Changing a nanobody against acylphosphatase, step by step

The target is an acylphosphatase from the PVC group of bacteria: MDLRRMTVFFSGRVQGVGFRYTAEALAERFRVTGFVRNLPDGRVELVAEGPEPELLSFLRAIESSRLGRYIQGKEVIWGPSTGEFSHFTIRYDTG

The starting nanobody, numbered sequentially along its chain, is: QVQLQESGGGLVQAGGSLRLSCTVSGRTSNTIAMGWFRQAAGKGREFVAAMFVNNGRTYHTDSVKGRFTISKDSAKNTMYLQMNSLKPEDTAVYYCAHQARDDSSSYYGYKINWGQGTQVTVSS

Predicted starting complex, target first:
Amino acid sequence: MDLRRMTVFFSGRVQGVGFRYTAEALAERFRVTGFVRNLPDGRVELVAEGPEPELLSFLRAIESSRLGRYIQGKEVIWGPSTGEFSHFTIRYDTG
Amino acid sequence: QVQLQESGGGLVQAGGSLRLSCTVSGRTSNTIAMGWFRQAAGKGREFVAAMFVNNGRTYHTDSVKGRFTISKDSAKNTMYLQMNSLKPEDTAVYYCAHQARDDSSSYYGYKINWGQGTQVTVSS
Repeated sequence: MDLRRMTVFFSGRVQGVGFRYTAEALAERFRVTGFVRNLPDGRVELVAEGPEPELLSFLRAIESSRLGRYIQGKEVIWGPSTGEFSHFTIRYDTG
Repeated sequence: QVQLQESGGGLVQAGGSLRLSCTVSGRTSNTIAMGWFRQAAGKGREFVAAMFVNNGRTYHTDSVKGRFTISKDSAKNTMYLQMNSLKPEDTAVYYCAHQARDDSSSYYGYKINWGQGTQVTVSS
């Protein structure tokens, strides 16, 4: 089982709609760690590490949730897991 | 399937600049994104910057925002990373990365191809 990292940039009307809260709640259903945050340009960045099937299922759960109607696009960058996260959290812009 | 050749690494003093190049050859029709990762000694390979083919959008990790700029010259099939205001913590092997739709794998839908890497060393 290979641990992977996905960095996802969601675009659309994704801020101010409970995106980060919903993503954090959904993450508890999967073997994933990482964070989600708003970007200054109006997008949402989500970074997640875990087994790739879990990551894909987590991503699908986000898109199938009430958030799906607000997502106009996404870009995914895949890479190796770093193991730097112990849980999935919300981060804020200034961090 | 694709070949990636990095160049432009070297030794530079803190505050200095370098421009990395990645020349891409081979099949590129299924490309999703091109980008840069780096690996410092004793650490995992981490994301630095990427550019998406479909819309030209670029992304940079927080620690390099405002200092690094990813760009491309499509006529030369070359992607660049302009690195300004370099810091000792930027010291790493920098890898060009090619992310493509994986026609041979139904489980993942993508694959990543890596260059050989180019060393960047920033002295204080």

All structures and outcomes here come from computation, not measurement.

We begin with the starting nanobody as the template and make Gln99Val in CDR3. Gln99 lies against the target's Trp78 and hydrogen-bonds to its backbone. Predicted affinity goes down, and the template stays. The variant has no reliable pose to inspect, but a valine side chain cannot make that hydrogen bond, which may explain the loss.

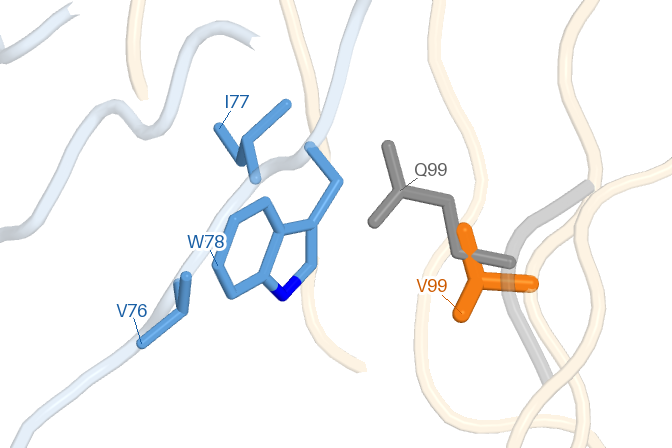
Gln99Val overlaid on the template's pose near Val76, Ile77 and Trp78, with the old side chain gray, the new one orange and target residues blue. The close-ups each come from a single predicted structure, whose polar contacts are dashed; the discussion ignores those that don't recur across predictions.

The next step pairs Phe52Lys with Arg57Phe in CDR2. Phe52 rests on the target's Glu75, Val76 and Ile77, while Arg57 sits near a like charge, the target's Arg43. These mutations would probably compromise binding, so neither is kept. The model cannot place the variant with confidence. Trading an aromatic ring for a charge may cost more than removing a repulsion gains, though the two effects cannot be separated.

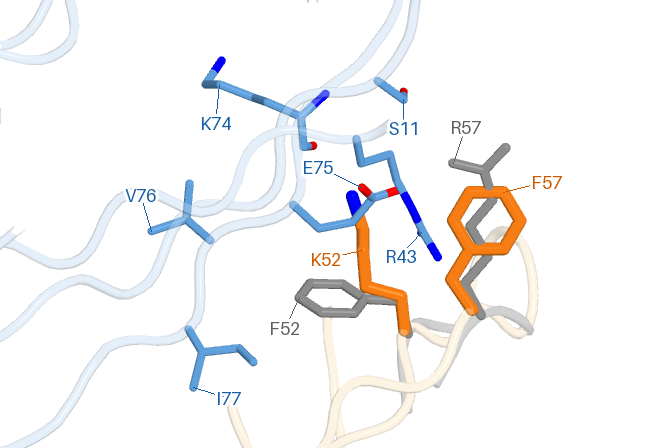
Phe52Lys and Arg57Phe overlaid on the template's pose near the target's Arg43, Glu75, Val76 and Ile77.

Ala50Gly removes a CDR2 methyl group that touches the target's Ile77. With it, predicted binding comes out weaker than the template's, and Ala50 stays. No dependable pose emerges. Glycine probably leaves a gap beside Ile77 and may also loosen the nanobody's backbone.

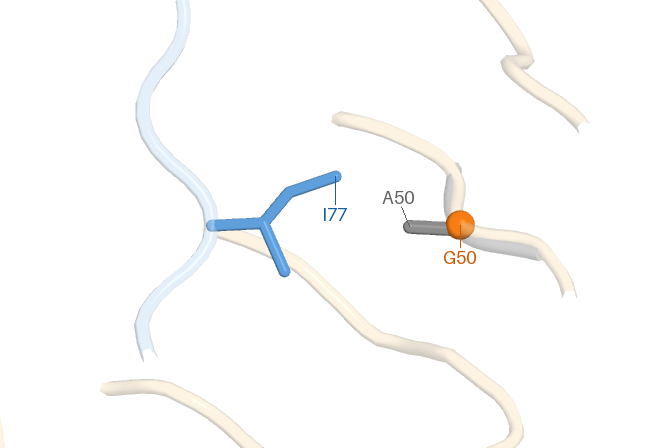
Ala50Gly overlaid on the template's pose beside the target's Ile77.

Now we combine Ala33Leu in CDR1 with Tyr59Val in CDR2. Ala33 has no consistent contact, and Tyr59 lies against the target's Phe9, Arg43 and Glu75. Predicted affinity goes up, and this variant becomes the template. Leu33 reaches Ile77, Val59 touches Phe9 and Ile77, and the nanobody's Ala50 largely loses its contact with Ile77. Surrounding that hydrophobic side chain with aliphatic groups plausibly helps, but this step cannot divide the credit.

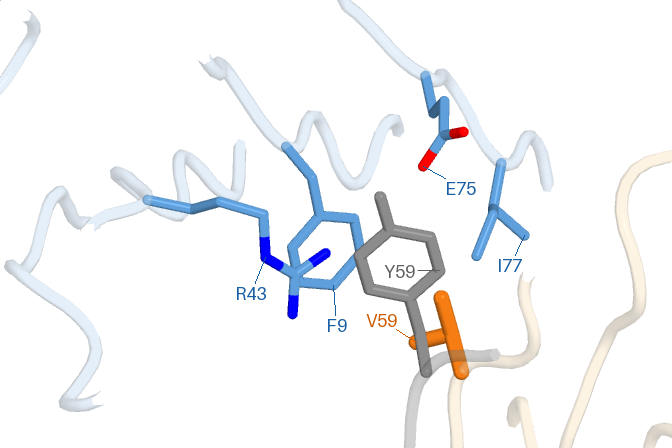
Tyr59Val with the target's Phe9, Arg43, Glu75 and Ile77.

Leu33Phe puts an aromatic ring in place of the leucine that meets the target's Ile77. Binding would probably be severely compromised, so we keep leucine. The resulting pose is uncertain, but a rigid, flat ring may fit poorly where a branched chain sits well.

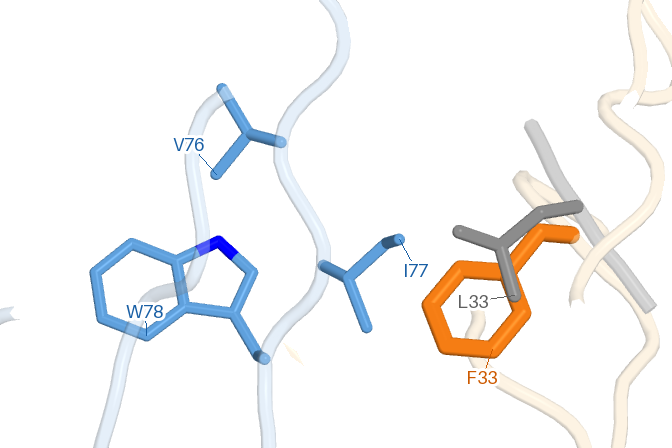
Leu33Phe with the target's Val76, Ile77 and Trp78.

Ala50Val enlarges a side chain that now only grazes the target's Ile77. With it, computed binding comes out stronger, and the template takes on Val50. The valine sits against Ile77, and the nanobody's Tyr108 picks up a contact with the target's Glu52. The extra methyl groups probably fill space that alanine leaves empty.

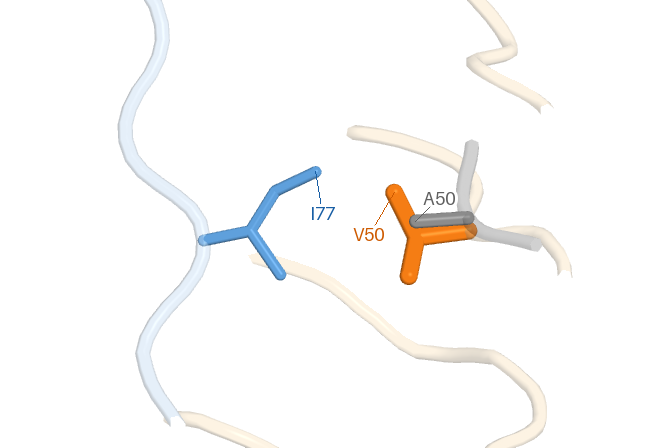
Ala50Val beside the target's Ile77.

The following step joins Leu33Phe with Tyr110Leu in CDR3. The outgoing residues touch the target's Ile77 and Trp78, respectively. Predicted affinity falls sharply, and both mutations are dropped. The replacements keep those partners, and the nanobody's Asn55 gains a hydrogen bond to the target's Glu75, but Arg57 no longer rests on Glu75, nor Tyr108 on Glu52. Phe33 is the likelier cause, given its earlier result alone, so we learn little about Leu110.

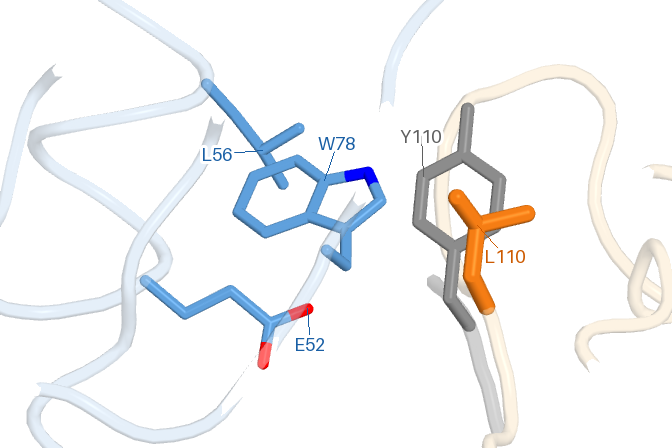
Tyr110Leu with the target's Glu52, Leu56 and Trp78.

Val50Trp and Tyr110Trp place the largest side chain at two positions, where valine meets the target's Ile77 and tyrosine meets its Trp78. Binding would probably suffer greatly, and the template is unchanged. The model settles on no convincing pose. Crowding is a reasonable guess, though either tryptophan could be responsible.

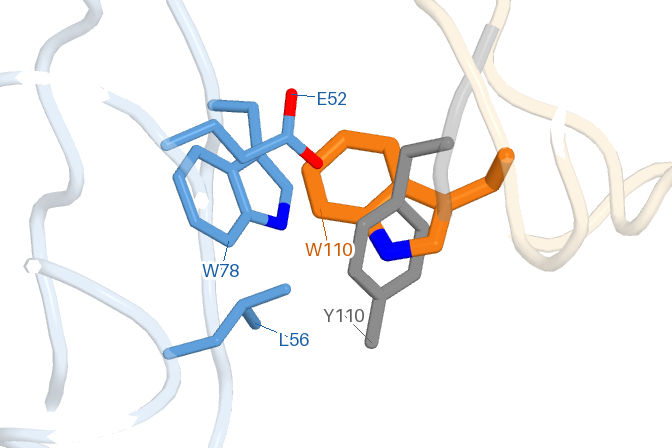
Tyr110Trp overlaid on the template's pose near the target's Glu52, Leu56 and Trp78.

Leu33Ala restores the original residue in place of the leucine touching the target's Ile77. With it, predicted binding comes out far weaker, so Leu33 remains. Alanine makes no lasting contact with the target. Because this mutation stands alone, it suggests that leucine's reach to Ile77 matters greatly in this template.

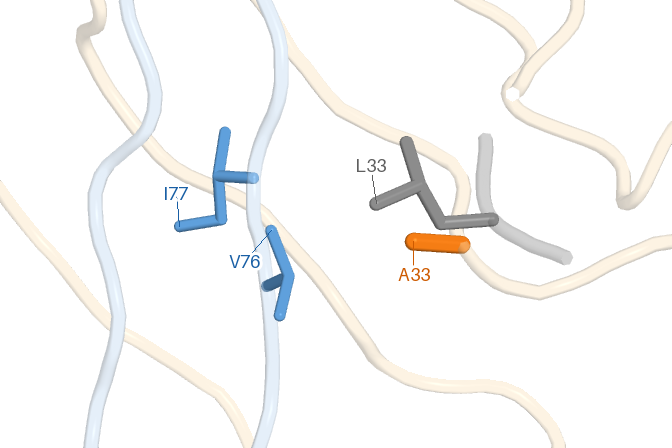
Leu33Ala with the target's Val76 and Ile77.

Tyr107Asn replaces a CDR3 ring that lies on the target's Met1 and Pro53. Predicted affinity is essentially flat, and we retain Tyr107. Asn107 has no stable contact, and the nanobody's Tyr108 leaves the target's Glu52. Meanwhile, Tyr110 moves against Glu52 and hydrogen-bonds to the target's Arg4, and Asn55 bonds to the target's Glu75. These gains may offset the losses, or the ring may simply contribute little.

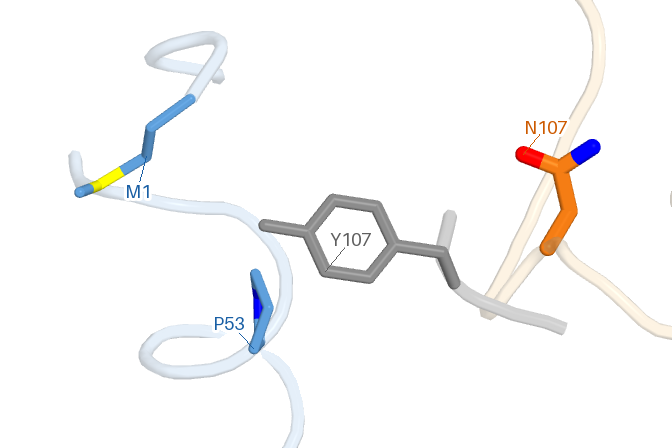
Tyr107Asn with the target's Met1 and Pro53.

Tyr110Val shrinks a side chain resting on the target's Trp78. This mutation would probably improve binding, and it enters the template. Val110 still touches Trp78, and its backbone now hydrogen-bonds to the target's Arg4, although the nanobody's Tyr108 loses its contact with Glu52. A compact hydrophobic residue may let the loop's backbone approach the target more closely.

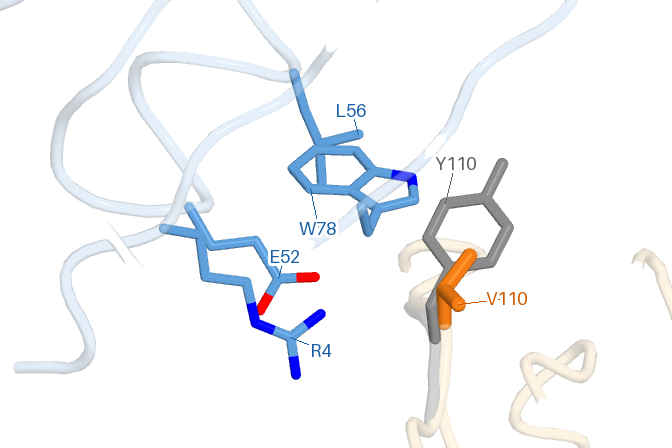
Tyr110Val with the target's Arg4, Glu52, Leu56 and Trp78.

Arg101Pro alters a CDR3 residue with no regular target contact. With it, predicted binding comes out stronger, so Pro101 is carried forward. Proline does not engage the target either, but the nanobody's Phe37 gains a contact with Trp78, and its Ile112 with Gly79. The effect seems indirect, perhaps because proline restricts the loop to a suitable shape.

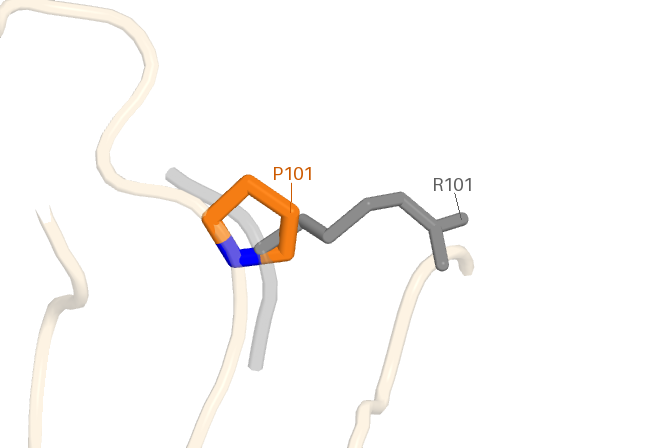
Arg101Pro, with no target residue near enough to be drawn.

Ser29Asp adds a negative charge in CDR1, where serine makes no consistent contact. Predicted affinity stays about level, and the template keeps serine. Aspartate also stays clear of the target, which probably explains the indifference.

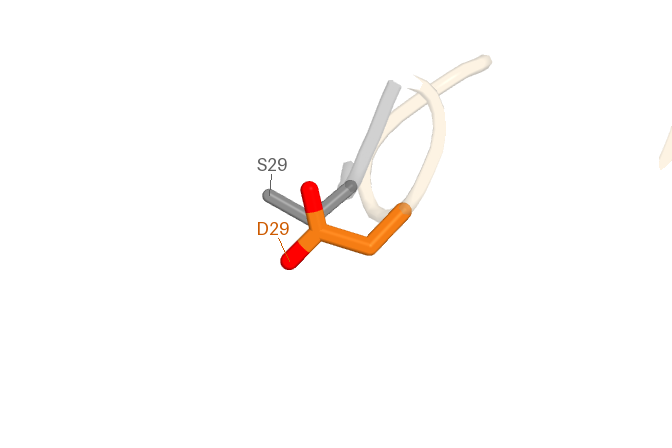
Ser29Asp, with no target residue within drawing range.

Val59Ala trims the side chain touching the target's Phe9 and Ile77. Binding would probably be little affected, and Val59 stays. Alanine only brushes those residues. The nanobody's Phe52 gains a contact with Ile77, while its Phe47 loses one with the target's Thr7. Phe52 may compensate, or packing at position 59 may be of modest importance.

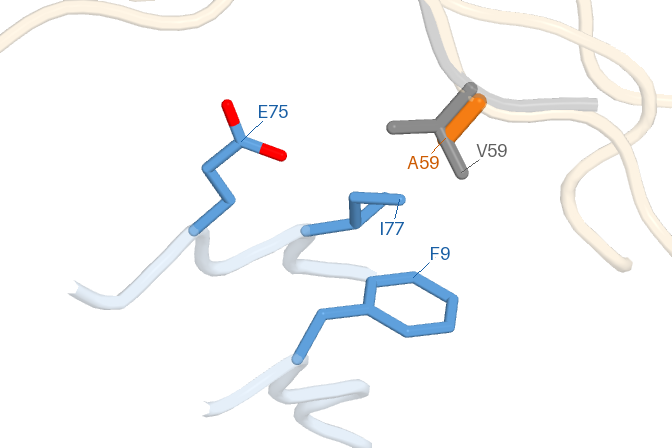
Val59Ala with the target's Phe9, Glu75 and Ile77.

Val110Asn substitutes a polar side chain of similar size. In the current template, Val110 lies on the target's Trp78, and its backbone hydrogen-bonds to both Arg4 and Glu52. With asparagine, computed binding comes out much weaker, so valine is retained. Asn110 still touches Trp78, keeps the backbone bond to Arg4 and bonds to Glu52 through its side chain, while the nanobody's Phe37 loses Trp78. The likely cost is shielding an amide from water beside a hydrophobic ring, which the hydrogen bond may not repay.

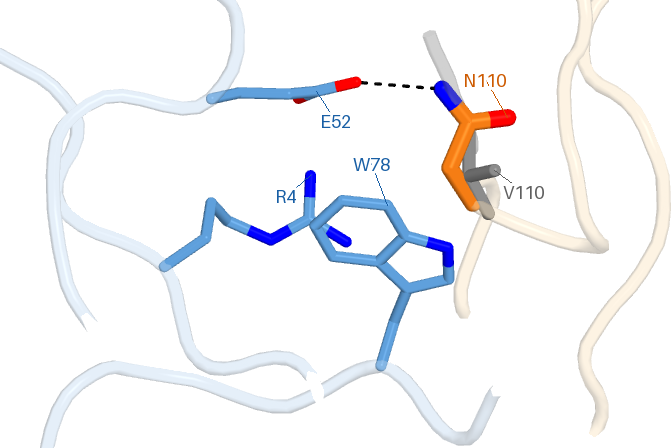
Val110Asn with the target's Arg4, Glu52 and Trp78.

Leu33Trp puts a double ring where leucine meets the target's Ile77. Predicted affinity drops steeply, and the template stands. Trp33 touches Ile77, as does the nanobody's Phe52, but Phe37 loses the target's Trp78, Phe47 loses Thr7, and Gln99 loses its hydrogen bond to the Trp78 backbone. The bulky ring appears to push neighboring contacts out of place.

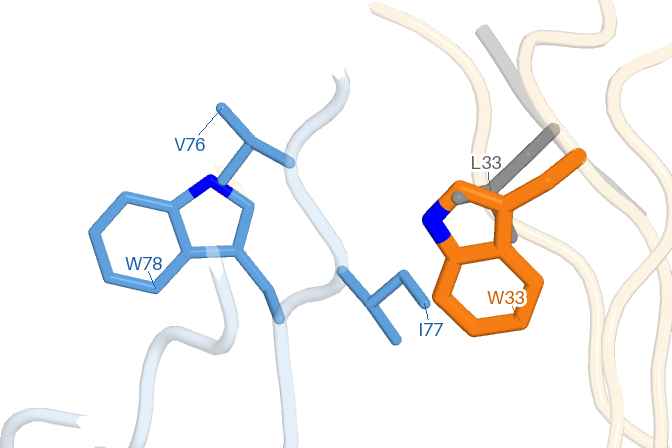
Leu33Trp with the target's Val76, Ile77 and Trp78.

The best design overall carries Ala33Leu, Ala50Val, Tyr59Val, Arg101Pro and Tyr110Val. It has a confidently modelled interface and is predicted to bind far better than the starting nanobody.

Its sequence is: QVQLQESGGGLVQAGGSLRLSCTVSGRTSNTILMGWFRQAAGKGREFVAVMFVNNGRTVHTDSVKGRFTISKDSAKNTMYLQMNSLKPEDTAVYYCAHQAPDDSSSYYGVKINWGQGTQVTVSS

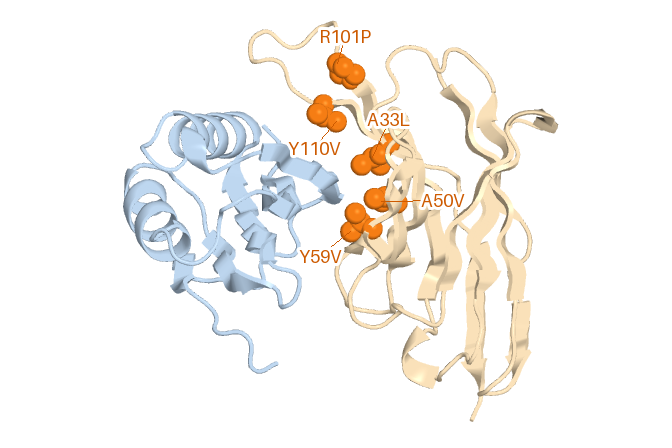
The final complex, with the target pale blue, the nanobody pale orange and the side chains that differ from the start shown as orange spheres.

The predictions favor a binder that fits closely along the target's strand from Glu75 to Pro80, especially around Ile77 and Trp78. Against Ile77, they favor medium-sized aliphatic side chains, with leucine at nanobody position 33 and valine at 50. Position 59, which also meets the target's Phe9, accepts valine or alanine. Against Trp78, they favor glutamine at 99 to bond with the strand's backbone, and a compact hydrophobic valine at 110, whose own backbone bonds to the target's Arg4 and Glu52. Proline at 101 appears to help without contact, while positions 29 and 107 tolerate the mutations tried.

In the final model, the nanobody's Phe37, Arg45, Phe47, Phe52, Ile112 and Trp114 also cover this strand. Its Arg57 and Asp62 form salt bridges with the target's Glu75 and Arg37, respectively. None of these residues is tested alone.

The predictions argue against aromatic rings or alanine at 33, glycine at 50, valine at 99 and asparagine at 110. They also disfavor Phe52Lys with Arg57Phe, and tryptophans at 50 and 110 together. On this surface, a well-fitting side chain seems to count for more than extra bulk or a side-chain hydrogen bond gained at the expense of hydrophobic packing.